# Side-chain substitutions in a minibinder for an RNA 2',3'-cyclic phosphodiesterase

## The covered surface

The binder covers a surface made mostly of strands and loops on the RNA 2',3'-cyclic phosphodiesterase of a Bacillota bacterium. Arginines and lysines are plentiful there, interspersed with aromatic and aliphatic side chains. All structures and outcomes described here come from computation, and none has been checked by experiment.

Target sequence: MASLRAFVALELDPKLAPGVVAVQEQLARDGWQRVKWVEPYNLHFTLKFLGEVSVNDLDRIVGSIERGMRGFPQFRVELAGIGAFPSVSRPRVIWIGVGQGKEELCALAESVRKEFPPEKQPFRPHLTIGRVKDAQAIPALKTADLKLGRFTVEKVSLMQSTLTRSGPVYTRLHQFPLAGHGEVEGWEEKGLD

Starting design, a 63-residue minibinder: MDKQFVYEIFDLSDGVEELKEFLEDFVEENKNDPELMELLEEFMEDNGFKDIEDVLEYYKKLQ

Folding the sequences together gives this model.
């Protein structure tokens, strides 16, 4: 039985990637040298991990995602803040957070998640930018009022993760557009960057 | 934090030995923190892993 590892993601708008790369490079200059940095084309918010799924279940999974997010309006998300899991003092994963649009992103994630078995923890949006390989070799993460701009959330993707010796390869299996009604392009407010 | 953290570590590891080191350190550091241990347990339940050895065996097959 063929299977694959799948997750539901909001892919980062490519226009924001250079700003994230600049943060990664600044952290590296500040002494974060033993970090596997996430490639710009792999940057995303994970809304739901599905784990290993049978290829035979993909149509059902697509239907569940469509149902969960049907009619969900487009909204803007701001990249803001920096943090680490499990903690800033013992970082294993470094991430950029969300400023404006956090409530809408959480609502979107919950709309998708409700079509699947319930999660024990609430959705907590974060954009992972690196994995720390040696916690003792890095300086303490210094928090700042980081802001990297905004983008419009227009779609969600079902992604396949394939592990390779050089890292994960993410392949888009399906895309799900958000509704543009209240955010009809012809009437959208100016200067929202 | 939620179980996404564990999935991210799994995906971003550079081989079974690096993943093993993380998992062993995580358990040792957090064995008395039920909330953090639950993250690893949920990850294992999602994927049908009974224990850490199952996780490592699965990872080896993907490499």

The binder has four helices. Helix 1 lies against the target's F49, F85, V93 and H126, and the loop after it meets the target's K36, R131 and K133. Helix 2 faces the target's R90 and R92, helix 3 its K120, and helix 4 its E52 and L163. Substitutions always refer to the binder, and each variant is built on, and compared with, the best design so far.

## Helix 1, the adjoining loop and helix 3

D11I is predicted to bind far worse than the starting design. In helix 1, D11 forms a salt bridge with the target's R5 and rests against its L163. Isoleucine could suit the leucine but offers the arginine no charge, which may explain why the variant cannot be placed reliably on the target.

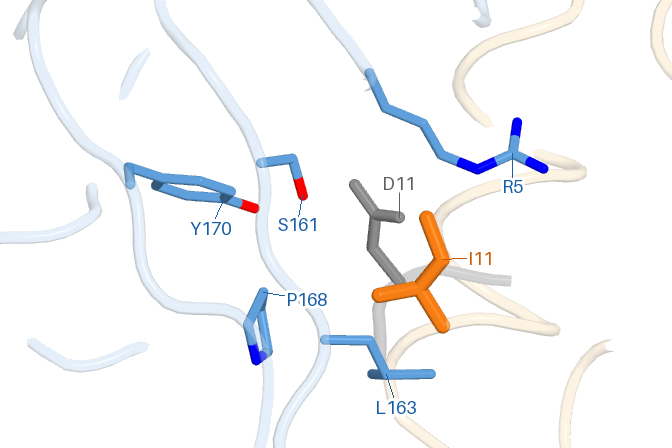
D11I near the target's R5, S161 and L163, with the old side chain in gray, the new one in orange and target residues in blue. These views use one predicted model apiece and draw its polar contacts as dashes; a bond that most other predictions lack is treated as absent in the text.

With E42Y, computed binding goes down. Glutamate and tyrosine at this helix 3 position both lie against the target's K120. The aromatic ring adds bulk without finding another partner, but the contacts do not otherwise explain the loss.

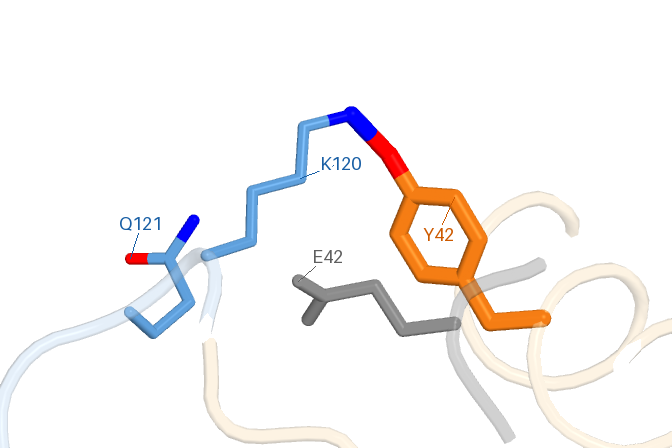
E42Y beside the target's K120 and Q121.

S13N scores far below the starting design. S13, in the loop after helix 1, hydrogen-bonds to the target's R131. Asparagine can also accept hydrogen bonds, yet the modelled complex becomes uncertain, suggesting that the small size or particular geometry of serine matters.

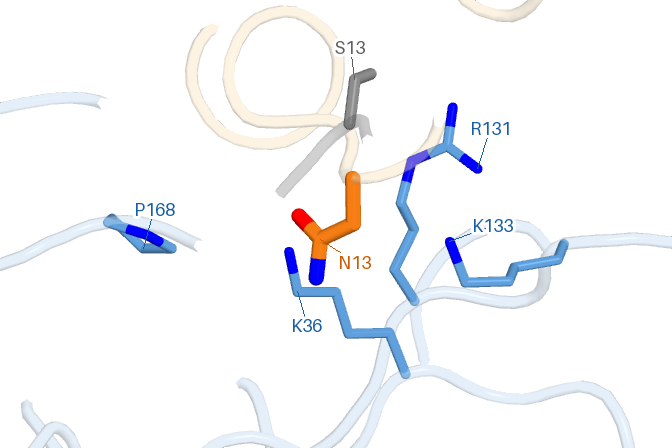
S13N overlaid on the earlier design's pose, near the target's K36, R131 and P168.

D14F is expected to be a much weaker binder. The loop residue D14 lies against the target's K36 and forms salt bridges with both K36 and K133. Phenylalanine can pair with neither charge, a likely reason that no dependable binding arrangement emerges.

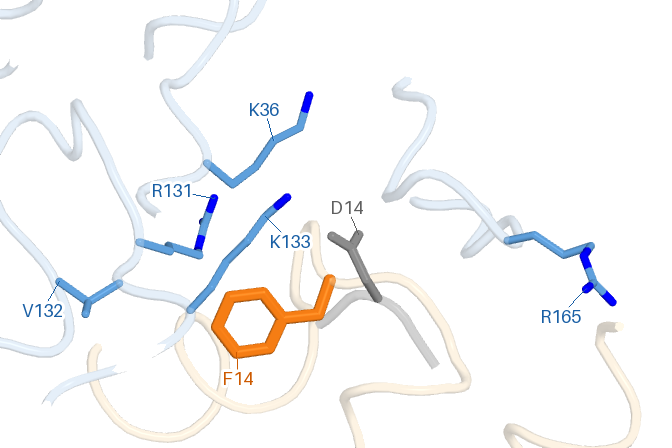
D14F with the target's K36, R131 and K133.

## Polar and aromatic contacts around helices 1 and 2

For K3Y+E8H+E18N, computed binding falls sharply. In the starting design, K3 pairs with the target's E119, and E8 hydrogen-bonds to its H126 and T128. E18, in helix 2, forms salt bridges with the target's R131 and K133. Three charged side chains are lost together and the binder's position is left unresolved, so no single substitution can be blamed.

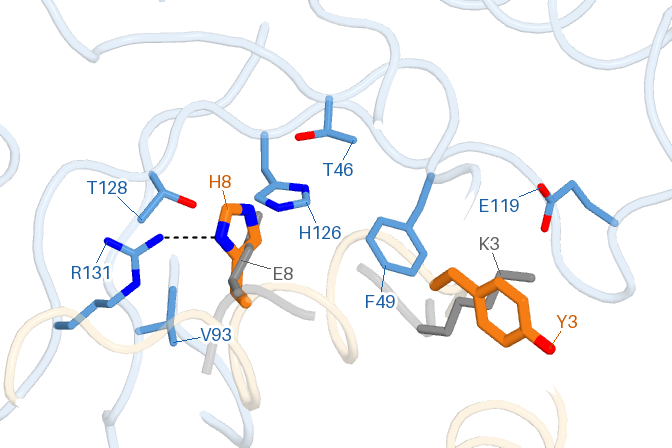
The K3Y and E8H substitutions, with the target's E119, H126 and T128.

D14H is predicted to bind much worse than the starting design. Histidine is more polar than phenylalanine, but it too lacks a negative charge for the target's K36 and K133, and it too yields no trustworthy complex. Polarity alone appears insufficient between these lysines.

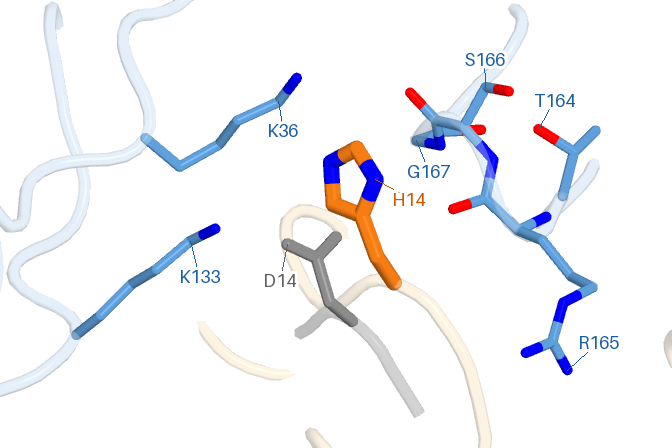
D14H near the target's K36, K133 and R165.

D11L scores far below the starting design. Leucine generally suits a helix better than isoleucine does, yet the binder again has no well-defined placement. Both substitutions give up the salt bridge to the target's R5, pointing to a need for an acidic group at position 11.

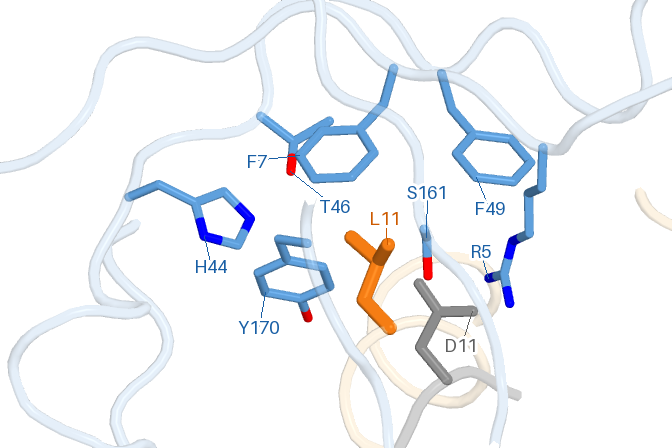
D11L with the target's R5, S161 and Y170.

The combination F10H+F22W+E42Y is expected to be a far weaker binder. It puts a smaller, polar ring where F10 meets the target's R5 and L163, a larger ring where F22 meets its R92, and tyrosine where E42 meets its K120. The resulting complex is too uncertain to interpret. E42Y alone costs less in the predictions, so the other substitutions probably contribute, though their shares cannot be separated.

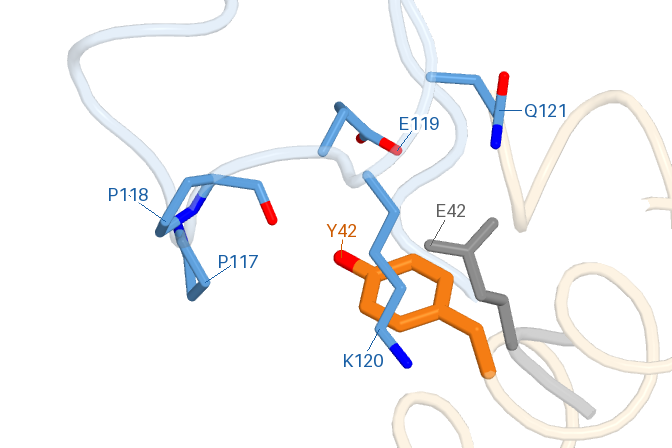
E42Y from the triple variant, overlaid on the earlier design's pose near the target's E119, K120 and Q121.

S13D lowers computed binding greatly. An aspartate might seem a natural replacement for a serine that hydrogen-bonds to the target's R131, but it gives no reliable binding geometry. Aspartate and asparagine are similar in shape and both larger than serine, so the loop may lack room for either, regardless of charge.

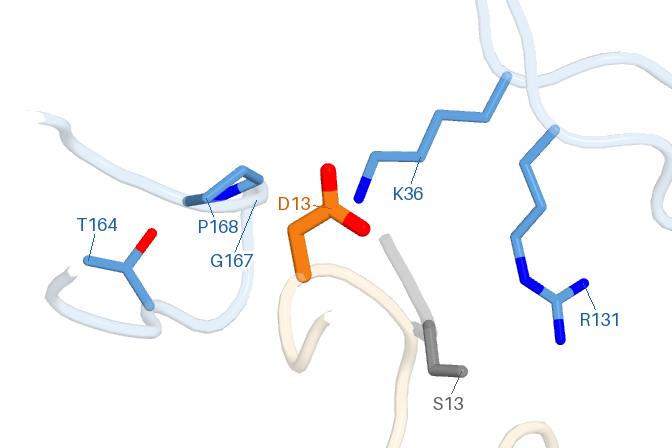
S13D overlaid on the earlier design's pose, with the target's K36, R131 and P168.

E18Q is predicted to bind far worse, and the starting design remains the best design so far. Glutamine keeps nearly the shape of E18 but loses the charge that pairs with the target's R131 and K133. That such a small change leaves the binder's placement in doubt suggests that this basic patch needs a negative partner.

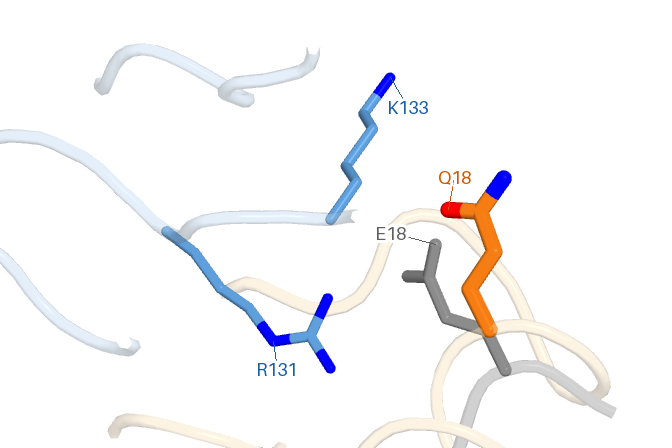
E18Q beside the target's R131 and K133.

## The loop and the amino-terminal segment

D14E is predicted to bind better than the starting design and is carried forward. Glutamate retains the packing against the target's K36 and the salt bridges to K36 and K133. Since the partners are unchanged, the gain may come from the extra methylene letting the carboxylate reach them more comfortably. Together with D14F and D14H, this points to negative charge as the main requirement here.

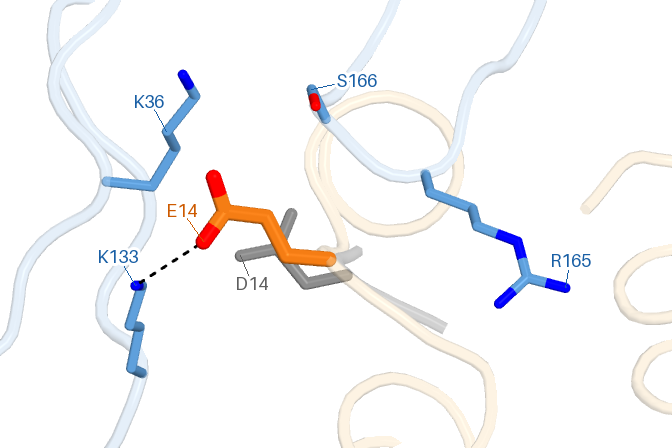
D14E with the target's K36, K133 and S166.

K3H scores far below the best design so far, which now carries D14E. K3 sits close to the like charge of the target's K48, but also forms a salt bridge with its E119. Histidine is shorter and mostly neutral, and the variant does not settle convincingly on the target. The salt bridge seems to be worth more than any relief from repulsion.

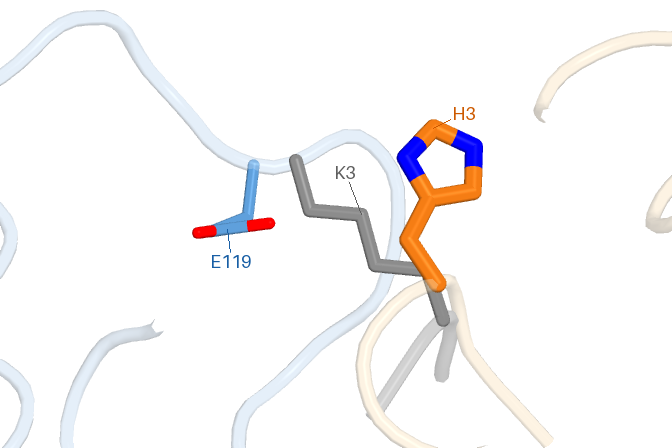
K3H next to the target's E119.

With F10E, computed binding drops steeply. The ring of F10 rests against the target's R5 and L163. Glutamate could in principle pair with the arginine, but it removes a broad nonpolar surface and adds a charge next to the binder's own D11. No credible complex is obtained, suggesting that packing matters more than charge at this position.

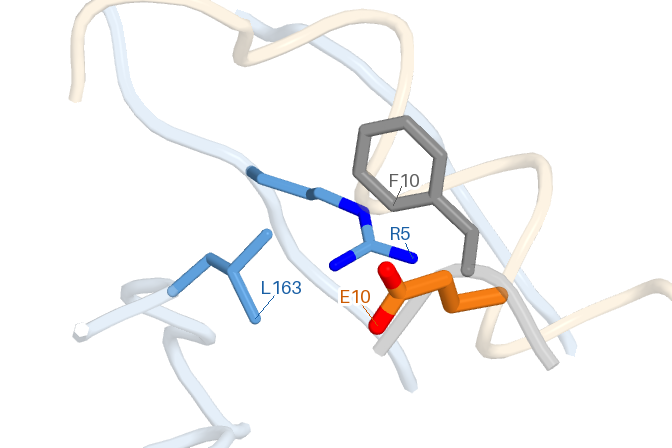
F10E with the target's R5 and L163.

M1T is expected to be a much weaker binder. Although it is the first residue of the chain, M1 lies against the target's F85 and P86. The short, polar threonine probably cannot cover this hydrophobic patch as the long, flexible methionine does, although the variant's structure is too uncertain to confirm this.

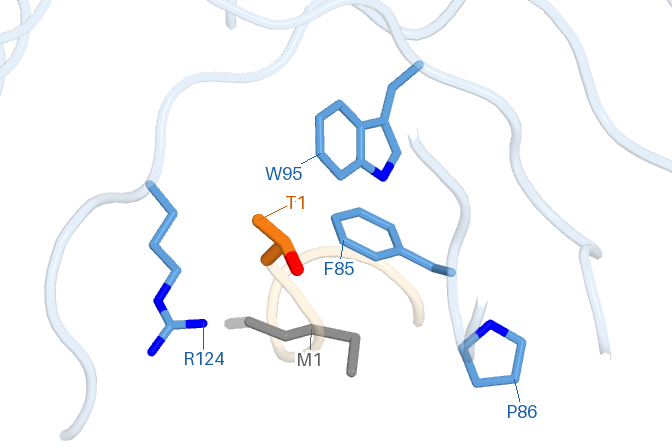
M1T near the target's F85, P86 and W95.

## Acidic positions facing the target's loops and strands

E42Q raises computed binding and joins D14E in the best design so far. In the preceding design, E42 lies against the target's K120 and hydrogen-bonds to its Q121, but also sits near the negative charge of its E119. Glutamine keeps the K120 contact while losing both the hydrogen bond and the like-charge pairing, so reduced repulsion is a plausible source of the gain. Tyrosine is also neutral yet is predicted to bind worse, so a slim, flexible side chain seems to matter as well.

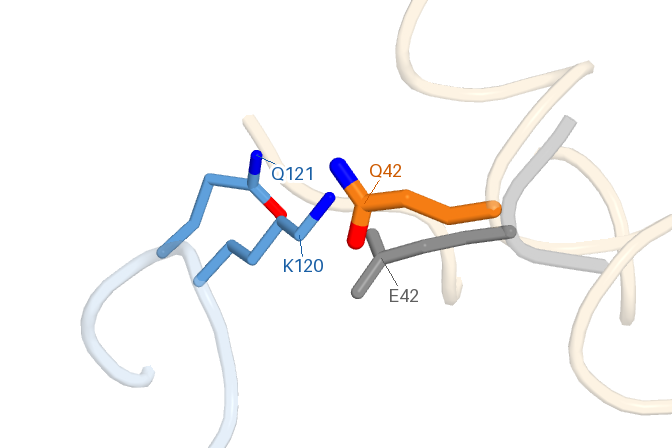
E42Q beside the target's K120 and Q121.

D25Q scores below the design carrying D14E+E42Q. In helix 2, the salt bridge from D25 to the target's R92 becomes a neutral hydrogen bond. The binder's E29 also loses its salt bridge to R92, while its E18 and L36 no longer pack against the target's K133 and P86, respectively. The binder's L39 gains a contact with the target's Q121, and its K3 comes near the target's K48. Weaker charge pairing around R92 probably contributes to the decline.

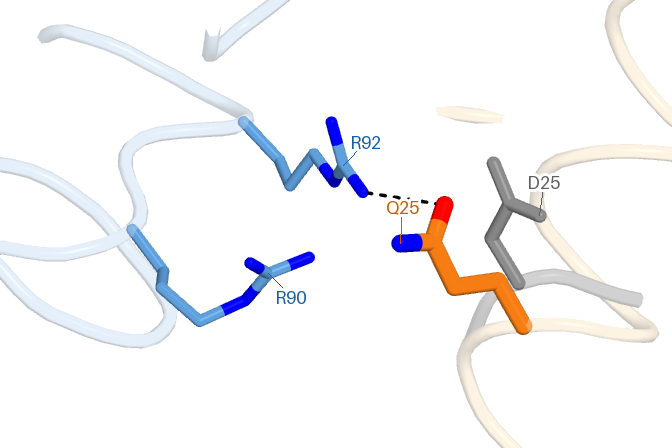
D25Q with the target's R90 and R92.

D11E+D25E+D46Q is predicted to bind far worse than the best design so far. Two substitutions lengthen the acidic side chains that pair with the target's R5 and R92. The third neutralizes D46, a helix 3 residue with no persistent target contact. No clear binding arrangement results, and the original contacts do not reveal which change is responsible. Keeping the charges at the interface evidently does not guarantee the same predicted binding.

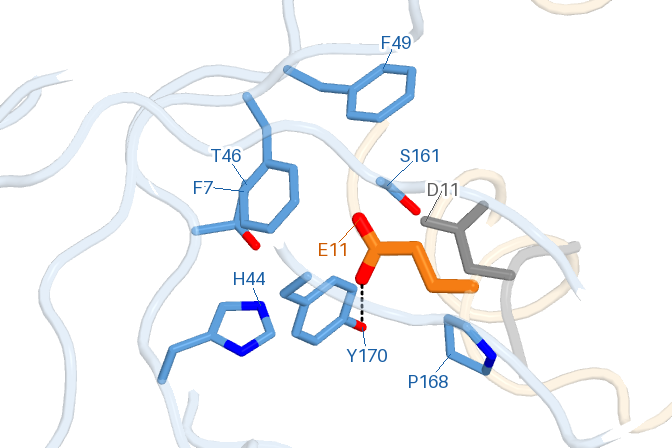
D11E from the triple variant, near the target's T46, F49, S161 and Y170.

D2N+D11E+E29M is expected to be a stronger binder than the design carrying D14E+E42Q, and all three substitutions are kept. N2 gives up a salt bridge with the target's R113, stays against its Q121 and hydrogen-bonds to the backbone of its P122. E11 retains the salt bridge to the target's R5 and exchanges packing on L163 for a hydrogen bond to S161. M29 replaces salt bridges to the target's R90 and R92 with packing against R90.

Helix 2 contacts shift as well. The binder's E21 now pairs with the target's R92 and touches its D134, while the binder's E18 trades its salt bridge and packing with the target's R131 for a backbone hydrogen bond. The gain belongs to the combination, since none of the three substitutions is tested alone. D11E appears in both this variant and the previous one, so it is tolerated in at least one setting.

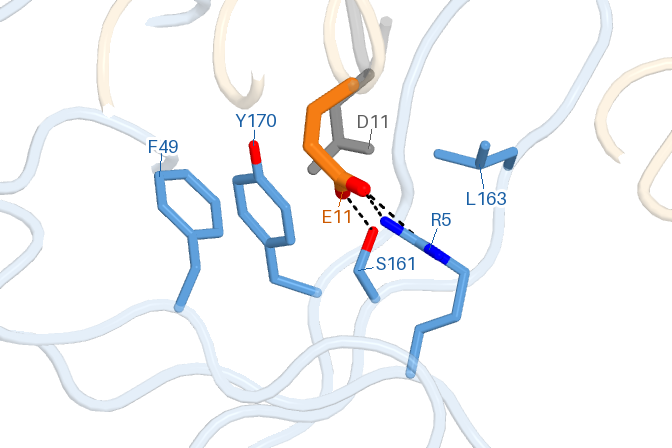
D11E with the target's R5, S161 and L163.

## The complex as a whole

The best design overall carries D2N+D11E+D14E+E29M+E42Q. It is predicted to bind far better than the starting design, and its interface is modelled with confidence.

Final design: MNKQFVYEIFELSEGVEELKEFLEDFVEMNKNDPELMELLEQFMEDNGFKDIEDVLEYYKKLQ

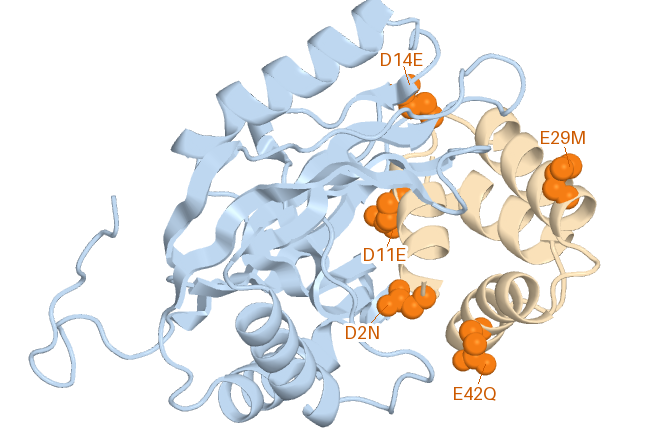
The final complex, with the target in pale blue, the binder in pale orange and the side chains that differ from the start as orange spheres.

## What the target favors in a binder

The predictions favor a binder that combines nonpolar packing with precisely placed charges. Binder position 1 suits a long hydrophobic residue against the target's F85 and P86, and position 10 an aromatic ring against its R5 and L163. The binder's F5, Y7, I9 and L12 extend this packing, and its E8 hydrogen-bonds to the target's H126 and T128, although none of these is varied alone.

Acidic side chains are favored at binder position 11 for the target's R5, at 14 for K36 and K133, at 18 near R131 and K133, and at 25 for R92. Glutamate is preferred to aspartate at 14. Position 3 favors lysine opposite the target's E119, position 13 the small serine beside its R131, and position 42 a neutral glutamine near its E119 and K120. Asparagine at 2 and methionine at 29 are supported only in combination with glutamate at 11.

The predictions argue against neutralizing positions 3, 11, 14, 18 or 25, enlarging the serine at 13, placing tyrosine at 42, or putting polar residues at 1 or 10. Despite the many basic residues on this surface, adding negative charge is not generally favored: computed binding falls sharply with an acid at position 10 or 13, even though each lies next to a target arginine.